Side-chain variants of a minibinder against Vulcanisaeta uridylate kinase

The target was uridylate kinase from Vulcanisaeta, with the sequence: MMREPFTLKLSGHLFDNEDLLPKYVDLIREFWGNGYKMAVVTGGGSLARRYIEIGRKMGINESLLDMLGISASRLNAQLLAAALSDIAYLPIPTNIDEVFRAWSTGRLVITGGFQPGQSTATVALLVSESLGIKRLIDCANIDAVYTSDPRVDPNAKRLDRVSINELMAMLRSRTIAGTYDLLDPWALSIAQRSGITIYVVGCGKLSSLRRLITEGVSDGTIITP

The starting design was a minibinder of 63 residues: SQEEKAEEIFQEFLEELKKAKSEQEKYRVFEKYVIKAAWLGFKKPVRNDLFFRVHDEVMKAKF

Backbone model:
């Protein structure tokens, strides 16, 4: 049971699923009403990827492409906050100072991206660090961390538990090559320096998230600092 | 080239890291240069390589 505050990072893919998203809204409202304290960070999803792909073909540099992704993630955050407007802090915060002020009101904090170079996973870890939160739940598009990309490597092995040092070594040796990169080195660095435990669960299974929050049982990966 | 620019950024980072006198200061320098590199629009292989080089130096620094 996660009685202490936690950060919930929601894959942008959730916002591509019209049937699943309302169920997440209901679940967040239920947990909030039952006294769970959380901050939520949303990704950009297919909207971000579509605009970034178009922009890259036009030769737009990576910094400006990052800004497109940030805008998409904030639109998703705004949608979620609007659906939860009776409990959420509005307008959504866009930097750490605003997050801290929003958190101090006791309302549900929902945010998207901050600036170029910061993935929404990095944002989730920065939010956790600034609020003194020691647990991040990463509701990802995959159900666990693997030793290599399971979509292209049949020898990829699922990890139930892995340390940040082990993940950093895998990124350094590039065994988890680019497209499988679940958590970037900056995000892992923050988790390590601040002692934050990361729980990776698949965003398509609400039961996995419910069990983790209410029972403390992970069916994904536990990443230890 | 992007590799040449990344090397320039790395050398600037090293000069700033020399001035750090605490764990807190070294992480401030680390984050400053990761953000600076991000605004230069490097492609991901160059950005990742620079990140690991910067991170390795930060982890070596002791106070």
């Amino acid at each position: 049971m996660m009685r202490e505050p936690f950060t919930l990072k929601l894959s942008g893919h959730l916002f591509d699923n019209e049937d699943l998203l309302p169920k997440y809204v209901d679940l967040i409202r239920e947990f909030w009403g039952n006294g769970y304290k959380m901050a939520v960070v949303t990704g950009g999803g297919s909207l971000a990827r579509r605009y970034i792909e178009i922009g890259r073909k036009m030769g737009i540099n990576e910094s400006l492409l990052d800004m497109l992704g940030i805008s998409a993630s904030r639109l998703n955050a705004q949608l979620l906050a609007a659906a939860l407007s009776d409990i959420a802090y509005l307008p959504i915060p866009t930097n750490i100072d605003e997050v801290f002020r929003a958190w101090s009101t006791g309302r549900l904090v929902i945010t998207g991206g901050f600036q170029p170079g910061q993935s929404t996973a990095t944002v989730a870890l920065l939010v956790s660090e600034s609020l003194g939160i020691k647990r991040l739940i990463d509701c990802a598009n995959i159900d666990a961390v693997y030793t290599s990309d399971p979509r292209v490597d049949p020898n990829a092995k699922r990890l139930d538990r892995v340390s940040i040092n082990e993940l950093m070594a895998m990124l350094r040796s590039r065994t988890i090559a680019g497209t499988y990169d679940l958590l970037d080195p900056w995000a892992l660095s923050i988790a390590q320096r601040s002692g934050i435990t990361i729980y990776v669960v698949g965003c398509g299974k609400l039961s996995s998230l419910r069990r983790l929050i209410t029972e403390g049982v992970s069916d994904g990966t536990i990443i230890t600092p | 080239s992007q590799e040449e620019k990344a090397e320039e950024i790395f050398q600037e980072f090293l000069e700033e890291l020399k001035k750090a006198k605490s764990e807190q200061e070294k992480y401030r320098v680390f984050e400053k240069y990761v953000i600076k590199a991000a605004w230069l629009g490097f492609k991901k292989p160059v950005r990742n390589d620079l990140f690991f080089r910067v991170h390795d130096e930060v982890m070596k620094a002791k106070f």

Every structure and every effect on binding described here was predicted by computation, and none was measured.

The first mutant, W39Q, was predicted to leave binding about the same. In the starting design, W39 on the binder's second helix rested against target P116 and made a backbone hydrogen bond to target S63. Glutamine only grazed these residues, and the backbone bonds from binder A38 and G41 to S63 also disappeared. These contacts therefore seemed to contribute little, and the starting design remained the parent sequence.

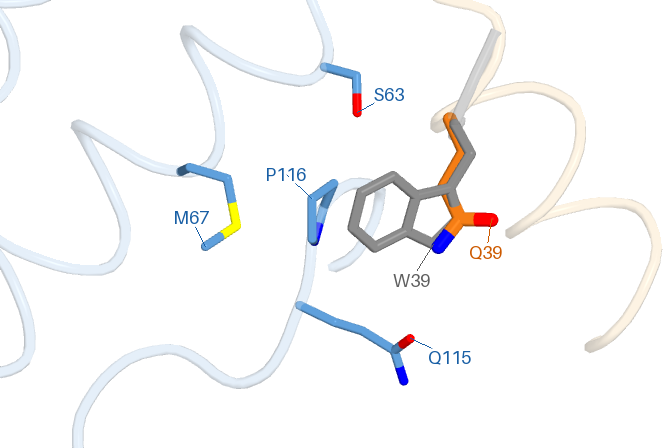
The W39Q edit, with the old side chain in gray, the new one in orange and target S63, M67, Q115 and P116 in blue. These views use one predicted model apiece and draw its polar contacts as dashes; the text goes by what most predictions agree on, which may be fewer bonds.

The double mutant A38L/W39M was expected to be a weaker binder and was set aside. Both original residues lay against target P116 and bonded through their backbones to target S63, whereas the mutant could not be placed reliably on the target. Leucine may have been too bulky for such a close approach, although its effect could not be separated from that of the methionine.

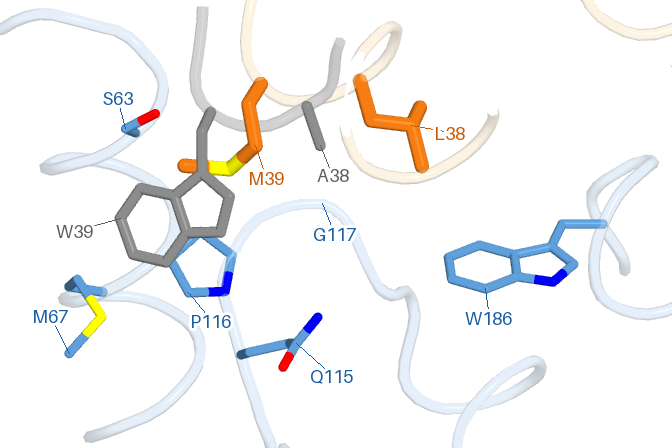
The A38L/W39M edits beside target S63, P116 and G117.

V34L/R47K was predicted to destabilize the complex severely. In the parent sequence, V34 on the second helix touched target W186, and R47 on the third helix formed a salt bridge with target D66. Both edits were chemically conservative, and with no dependable structure for the mutant, the contacts did not explain so large a loss. The pair was discarded.

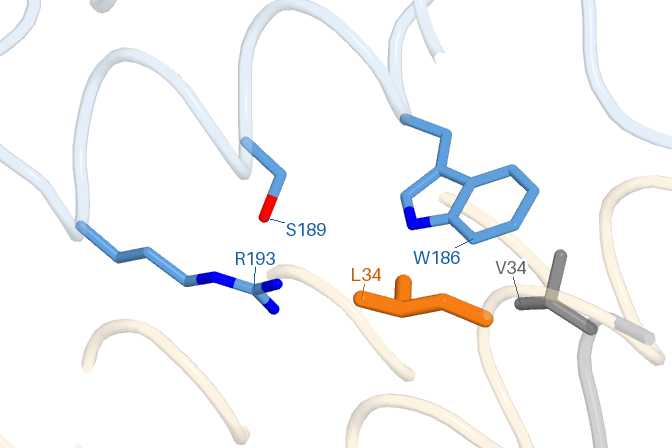
The V34L edit near target W186, S189 and R193.

With F51M, the expected affinity hardly moved. The phenylalanine, on the third helix, had covered target P185 and W186, while methionine merely brushed target G117. Elsewhere, binder F30 reached target S189 and binder H55 reached target M168, though binder W39 lost its backbone bond to target S63. Gains and losses may have balanced, and the parent sequence was retained.

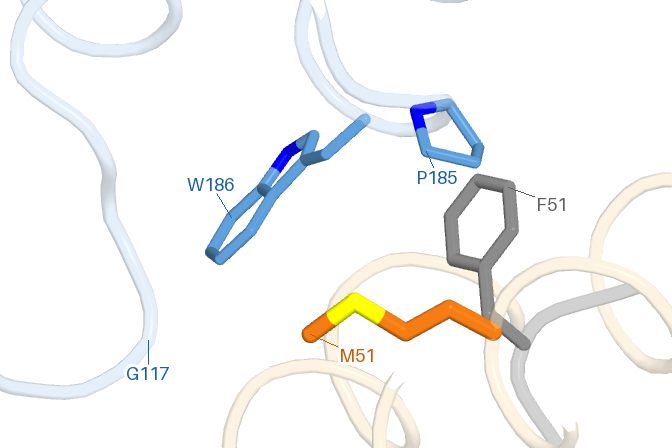
The F51M edit with target G117, P185 and W186.

E31W was predicted to diminish binding and was not kept. The glutamate, on the second helix, had lain against target W186 and formed a salt bridge with target R193. The mutant's position on the target was uncertain, but a large neutral ring could not have preserved the charge pairing and may also have crowded the site.

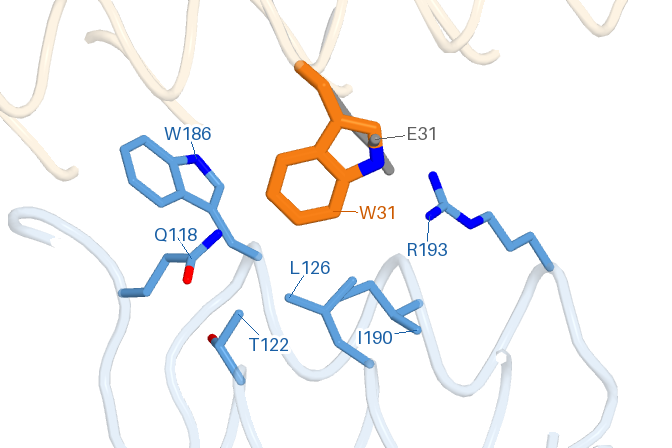
The E31W edit among target L126, W186, I190 and R193.

By the model, F42K was about as likely to bind as the parent sequence. F42, in the loop between the second and third helices, had made only glancing contact with target E62. In the mutant the binder shifted, bringing the lysine against target R56, binder A38 against target G117 and binder K44 into a salt bridge with target D181. The backbone bonds from binder A38, W39 and G41 to target S63 were lost in an apparently even exchange, and the edit was not adopted.

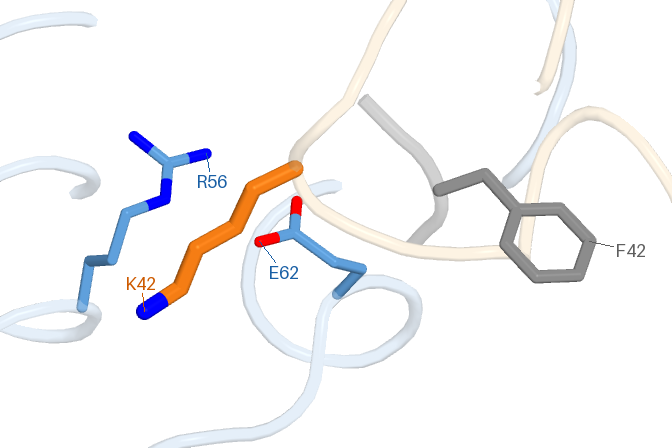
The F42K edit near target R56 and E62, with the old binder superimposed on the new pose.

A38G/F51Q was predicted to stabilize the complex greatly, and it became the parent sequence. Glycine kept the backbone bond to target S63 while giving up the alanine's contact with target P116. Glutamine lay over target P185 and W186 as phenylalanine had, but its amide also hydrogen-bonded to the backbone of W186. In addition, binder F30 met target S189, binder E31 hydrogen-bonded to target W186, and binder K44 paired with target D181. Removing a methyl group and supplying a polar partner for the target backbone may have let the helices seat better, but neither edit could be credited alone.

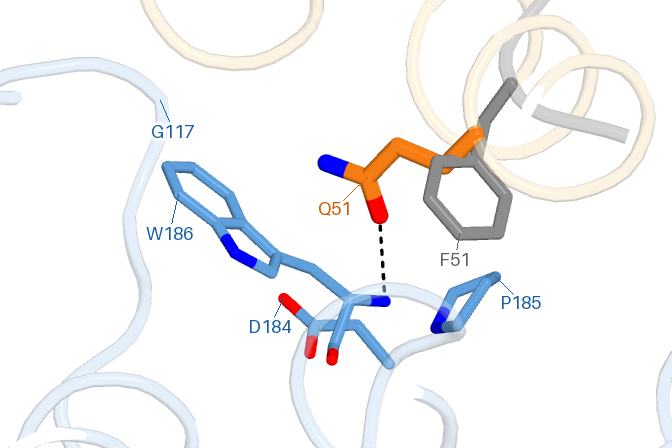
The F51Q edit with target G117, D184, P185 and W186.

E31D was expected to enhance affinity further and was carried forward. Aspartate preserved the salt bridge with target R193 and the hydrogen bond to target W186, but it lost the glutamate's packing against that tryptophan and sat near the like charge of target E129. The contacts did not account for the gain, although a shorter, less flexible acid might hold the same polar partners at a lower entropic cost.

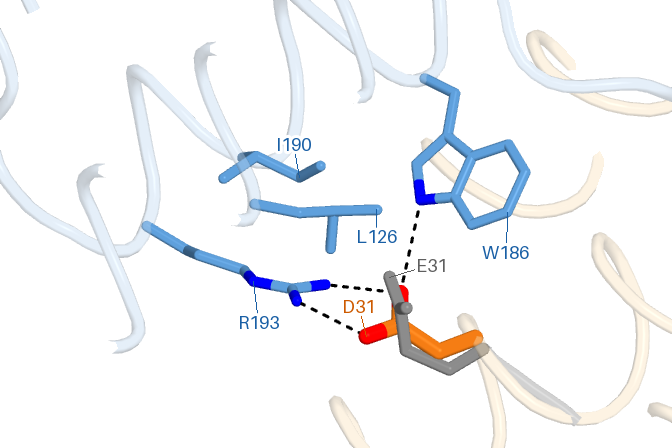
The E31D edit among target L126, W186, I190 and R193.

The H55L mutant was less likely to bind, by the model. On the third helix, histidine had contacted target M168 and S189 and hydrogen-bonded to the serine. Leucine kept the packing and extended it to target P185, and binder M59 reached M168, but the hydrogen bond was gone. So were the links from binder W39, K44 and N48 to target S63, D181 and P185, respectively. Extra nonpolar contact apparently did not repay these losses, and histidine stayed.

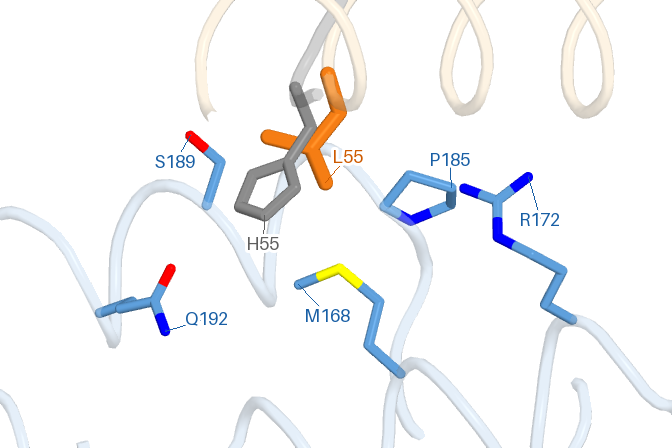
The H55L edit facing target M168, P185 and S189.

K43R had no appreciable effect on predicted binding. The loop lysine had leaned on target E62, which arginine only skimmed, and binder W39 lost its backbone bond to target S63. Either basic residue seemed acceptable here, and the parent sequence was unchanged.

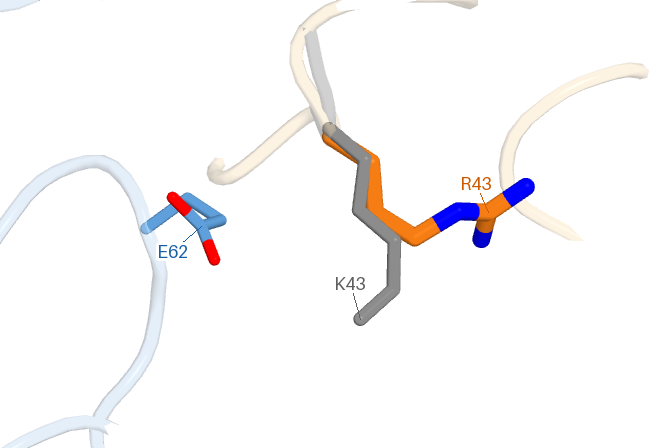
The K43R edit next to target E62.

Together, F30M/V34L were predicted to boost binding, and both edits entered the parent sequence. On the second helix, F30 had pressed against target W186 and S189, whereas methionine made only light contact with these and with target R193. Leucine maintained the valine's contact with W186, and binder D31 now also settled against that residue. Redistributing bulk around the target tryptophan may have improved the fit. V34L had also been part of the unfavorable V34L/R47K mutant, so its value could not be judged apart from the surrounding edits.

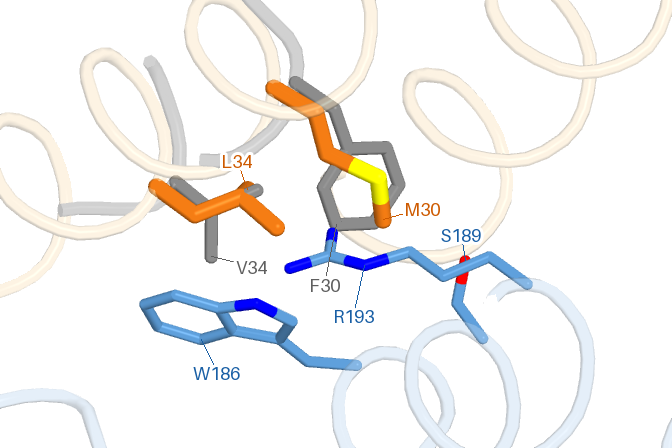
The F30M/V34L edits around target W186, S189 and R193.

Y27F was expected to be neither a stronger nor a weaker binder, and tyrosine was retained. Either ring on the second helix lay against target R193, which suggested that the hydroxyl group was dispensable. Binder R47 lost its contact with target G117 at no evident cost.

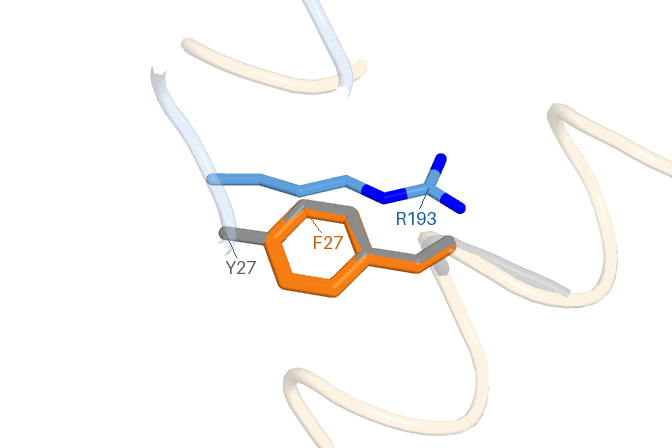
The Y27F edit alongside target R193.

W39Q, made this time in the current parent sequence, again left the predicted stability of the complex about level. The tryptophan's contact with target P116 gave way to a backbone bond to target S63, while binder I35 reached target Q115 and binder R47 drew away from target G117. The large ring thus appeared unnecessary in both backgrounds, though the edit was not taken up.

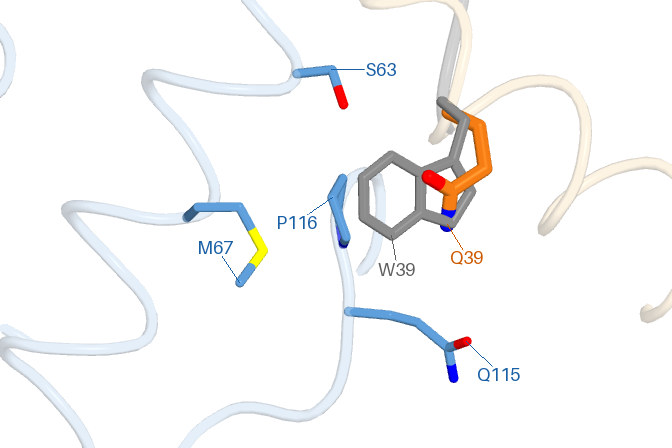
The W39Q edit with target S63, M67, Q115 and P116.

For R47L, the expected affinity was essentially that of the parent sequence, which was kept. Leucine stayed against target G117 but could not reproduce the arginine's salt bridge with target D66. That bridge seemed to add little in this background, perhaps because pairing the charges barely repaid the cost of removing water from them.

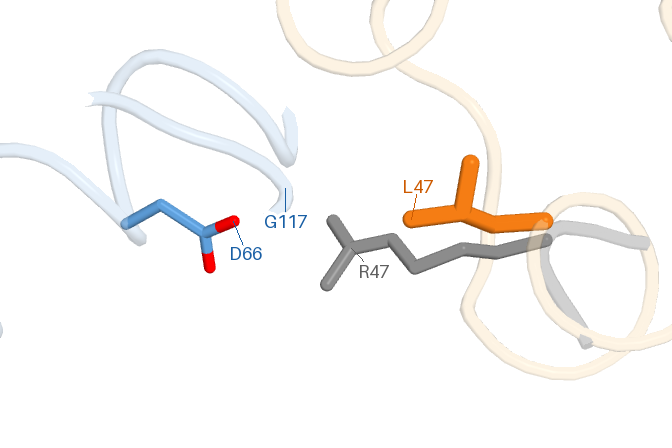
The R47L edit near target D66 and G117.

L34E was predicted neither to boost nor to diminish binding. Glutamate still lay against target W186, presumably through its methylene groups, and binder I35 gained contact with target Q115. Binder R47 exchanged its salt bridge with target D66 and its packing against target G117 for a hydrogen bond to the G117 backbone. Binder Q51 lost its bond to the W186 backbone, suggesting that this bond was dispensable or could be compensated. Leucine remained in place.

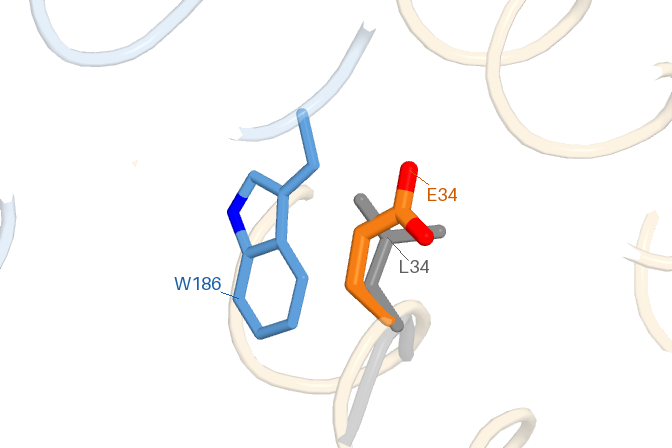
The L34E edit against target W186.

G38A/Q51F, which restored two starting residues, was expected to reduce affinity and was rejected. Glycine had by now been only lightly in touch with target S63, P116 and G117, and alanine made firmer contact with P116. Phenylalanine covered target P185 and W186 without the glutamine's hydrogen bond. Binder I35 gained target Q115, but binder R47, F52 and H55 lost contact with target G117, L171 and M168, respectively. The bulkier pair may therefore have disturbed the seating of the third helix.

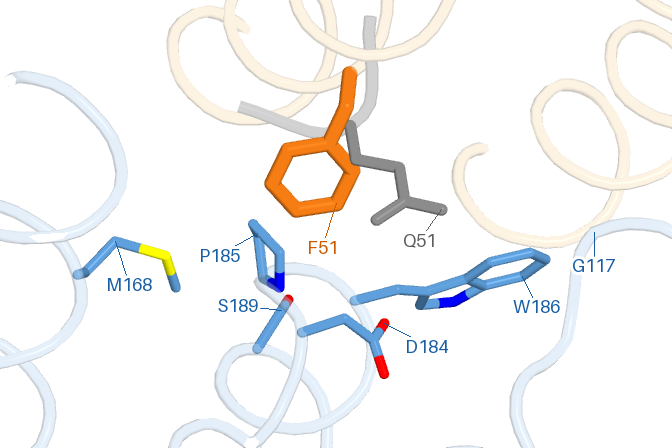
The Q51F edit among target G117, M168, P185 and W186.

Y27R/R47S was far less likely to bind, by the model, and was not carried forward. Binder Y27 had rested on target R193, and binder R47 had engaged target D66 and G117, but no trustworthy arrangement emerged for the mutant. Because R47L had been tolerated, loss of the salt bridge alone was an unlikely cause. Repulsion between the new arginine and target R193, the small size of serine, or both could have been responsible.

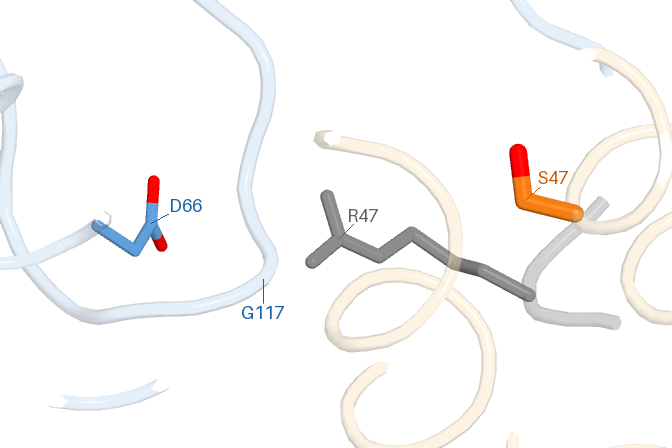
The R47S edit beside target D66 and G117.

The best design overall carried F30M/E31D/V34L/A38G/F51Q and had a confidently modelled interface. It was expected to be a far stronger binder than the starting design, and its sequence was: SQEEKAEEIFQEFLEELKKAKSEQEKYRVMDKYLIKAGWLGFKKPVRNDLQFRVHDEVMKAKF

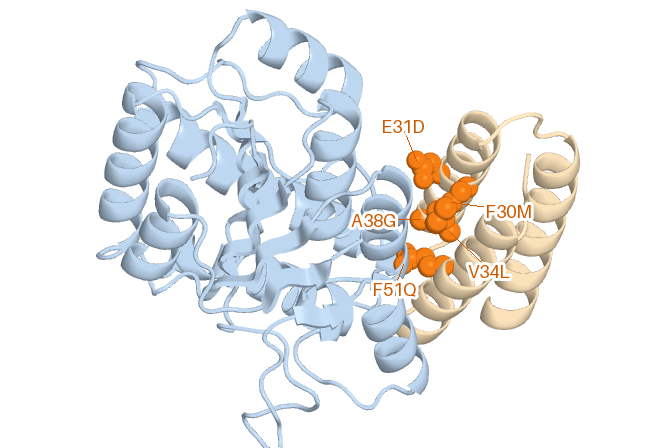
The whole final complex, with the target in pale blue, the binder in pale orange and the side chains that differ from the start as orange spheres.

Taken together, the predictions favored a binder whose second and third helices enclosed target P185 and W186 with a mixture of nonpolar and hydrogen-bonding side chains. Binder L34 and I35 lay against the tryptophan, and the best combinations paired methionine at 30 with leucine at 34, and glycine at 38 with glutamine at 51. Binder position 31 was best served by a short acid reaching target W186 and R193, and position 55 by histidine, which could hydrogen-bond to target S189. Either tyrosine or phenylalanine at binder position 27 suited target R193. Binder F52, against target M168, L171, R172 and P185, and binder D56, paired with target R172, completed this surface, although neither was varied.

The predictions were tolerant of the single edits tried at binder positions 39, 42, 43 and 47, and of glutamate at 34. They disfavored tryptophan at 31, leucine at 55 and the pairs A38L/W39M and G38A/Q51F, and they strongly disfavored V34L/R47K and Y27R/R47S in the backgrounds where these were made. In general, they favored compact side chains that met the polar groups around target W186 over hydrophobic replacements that gave up those partners.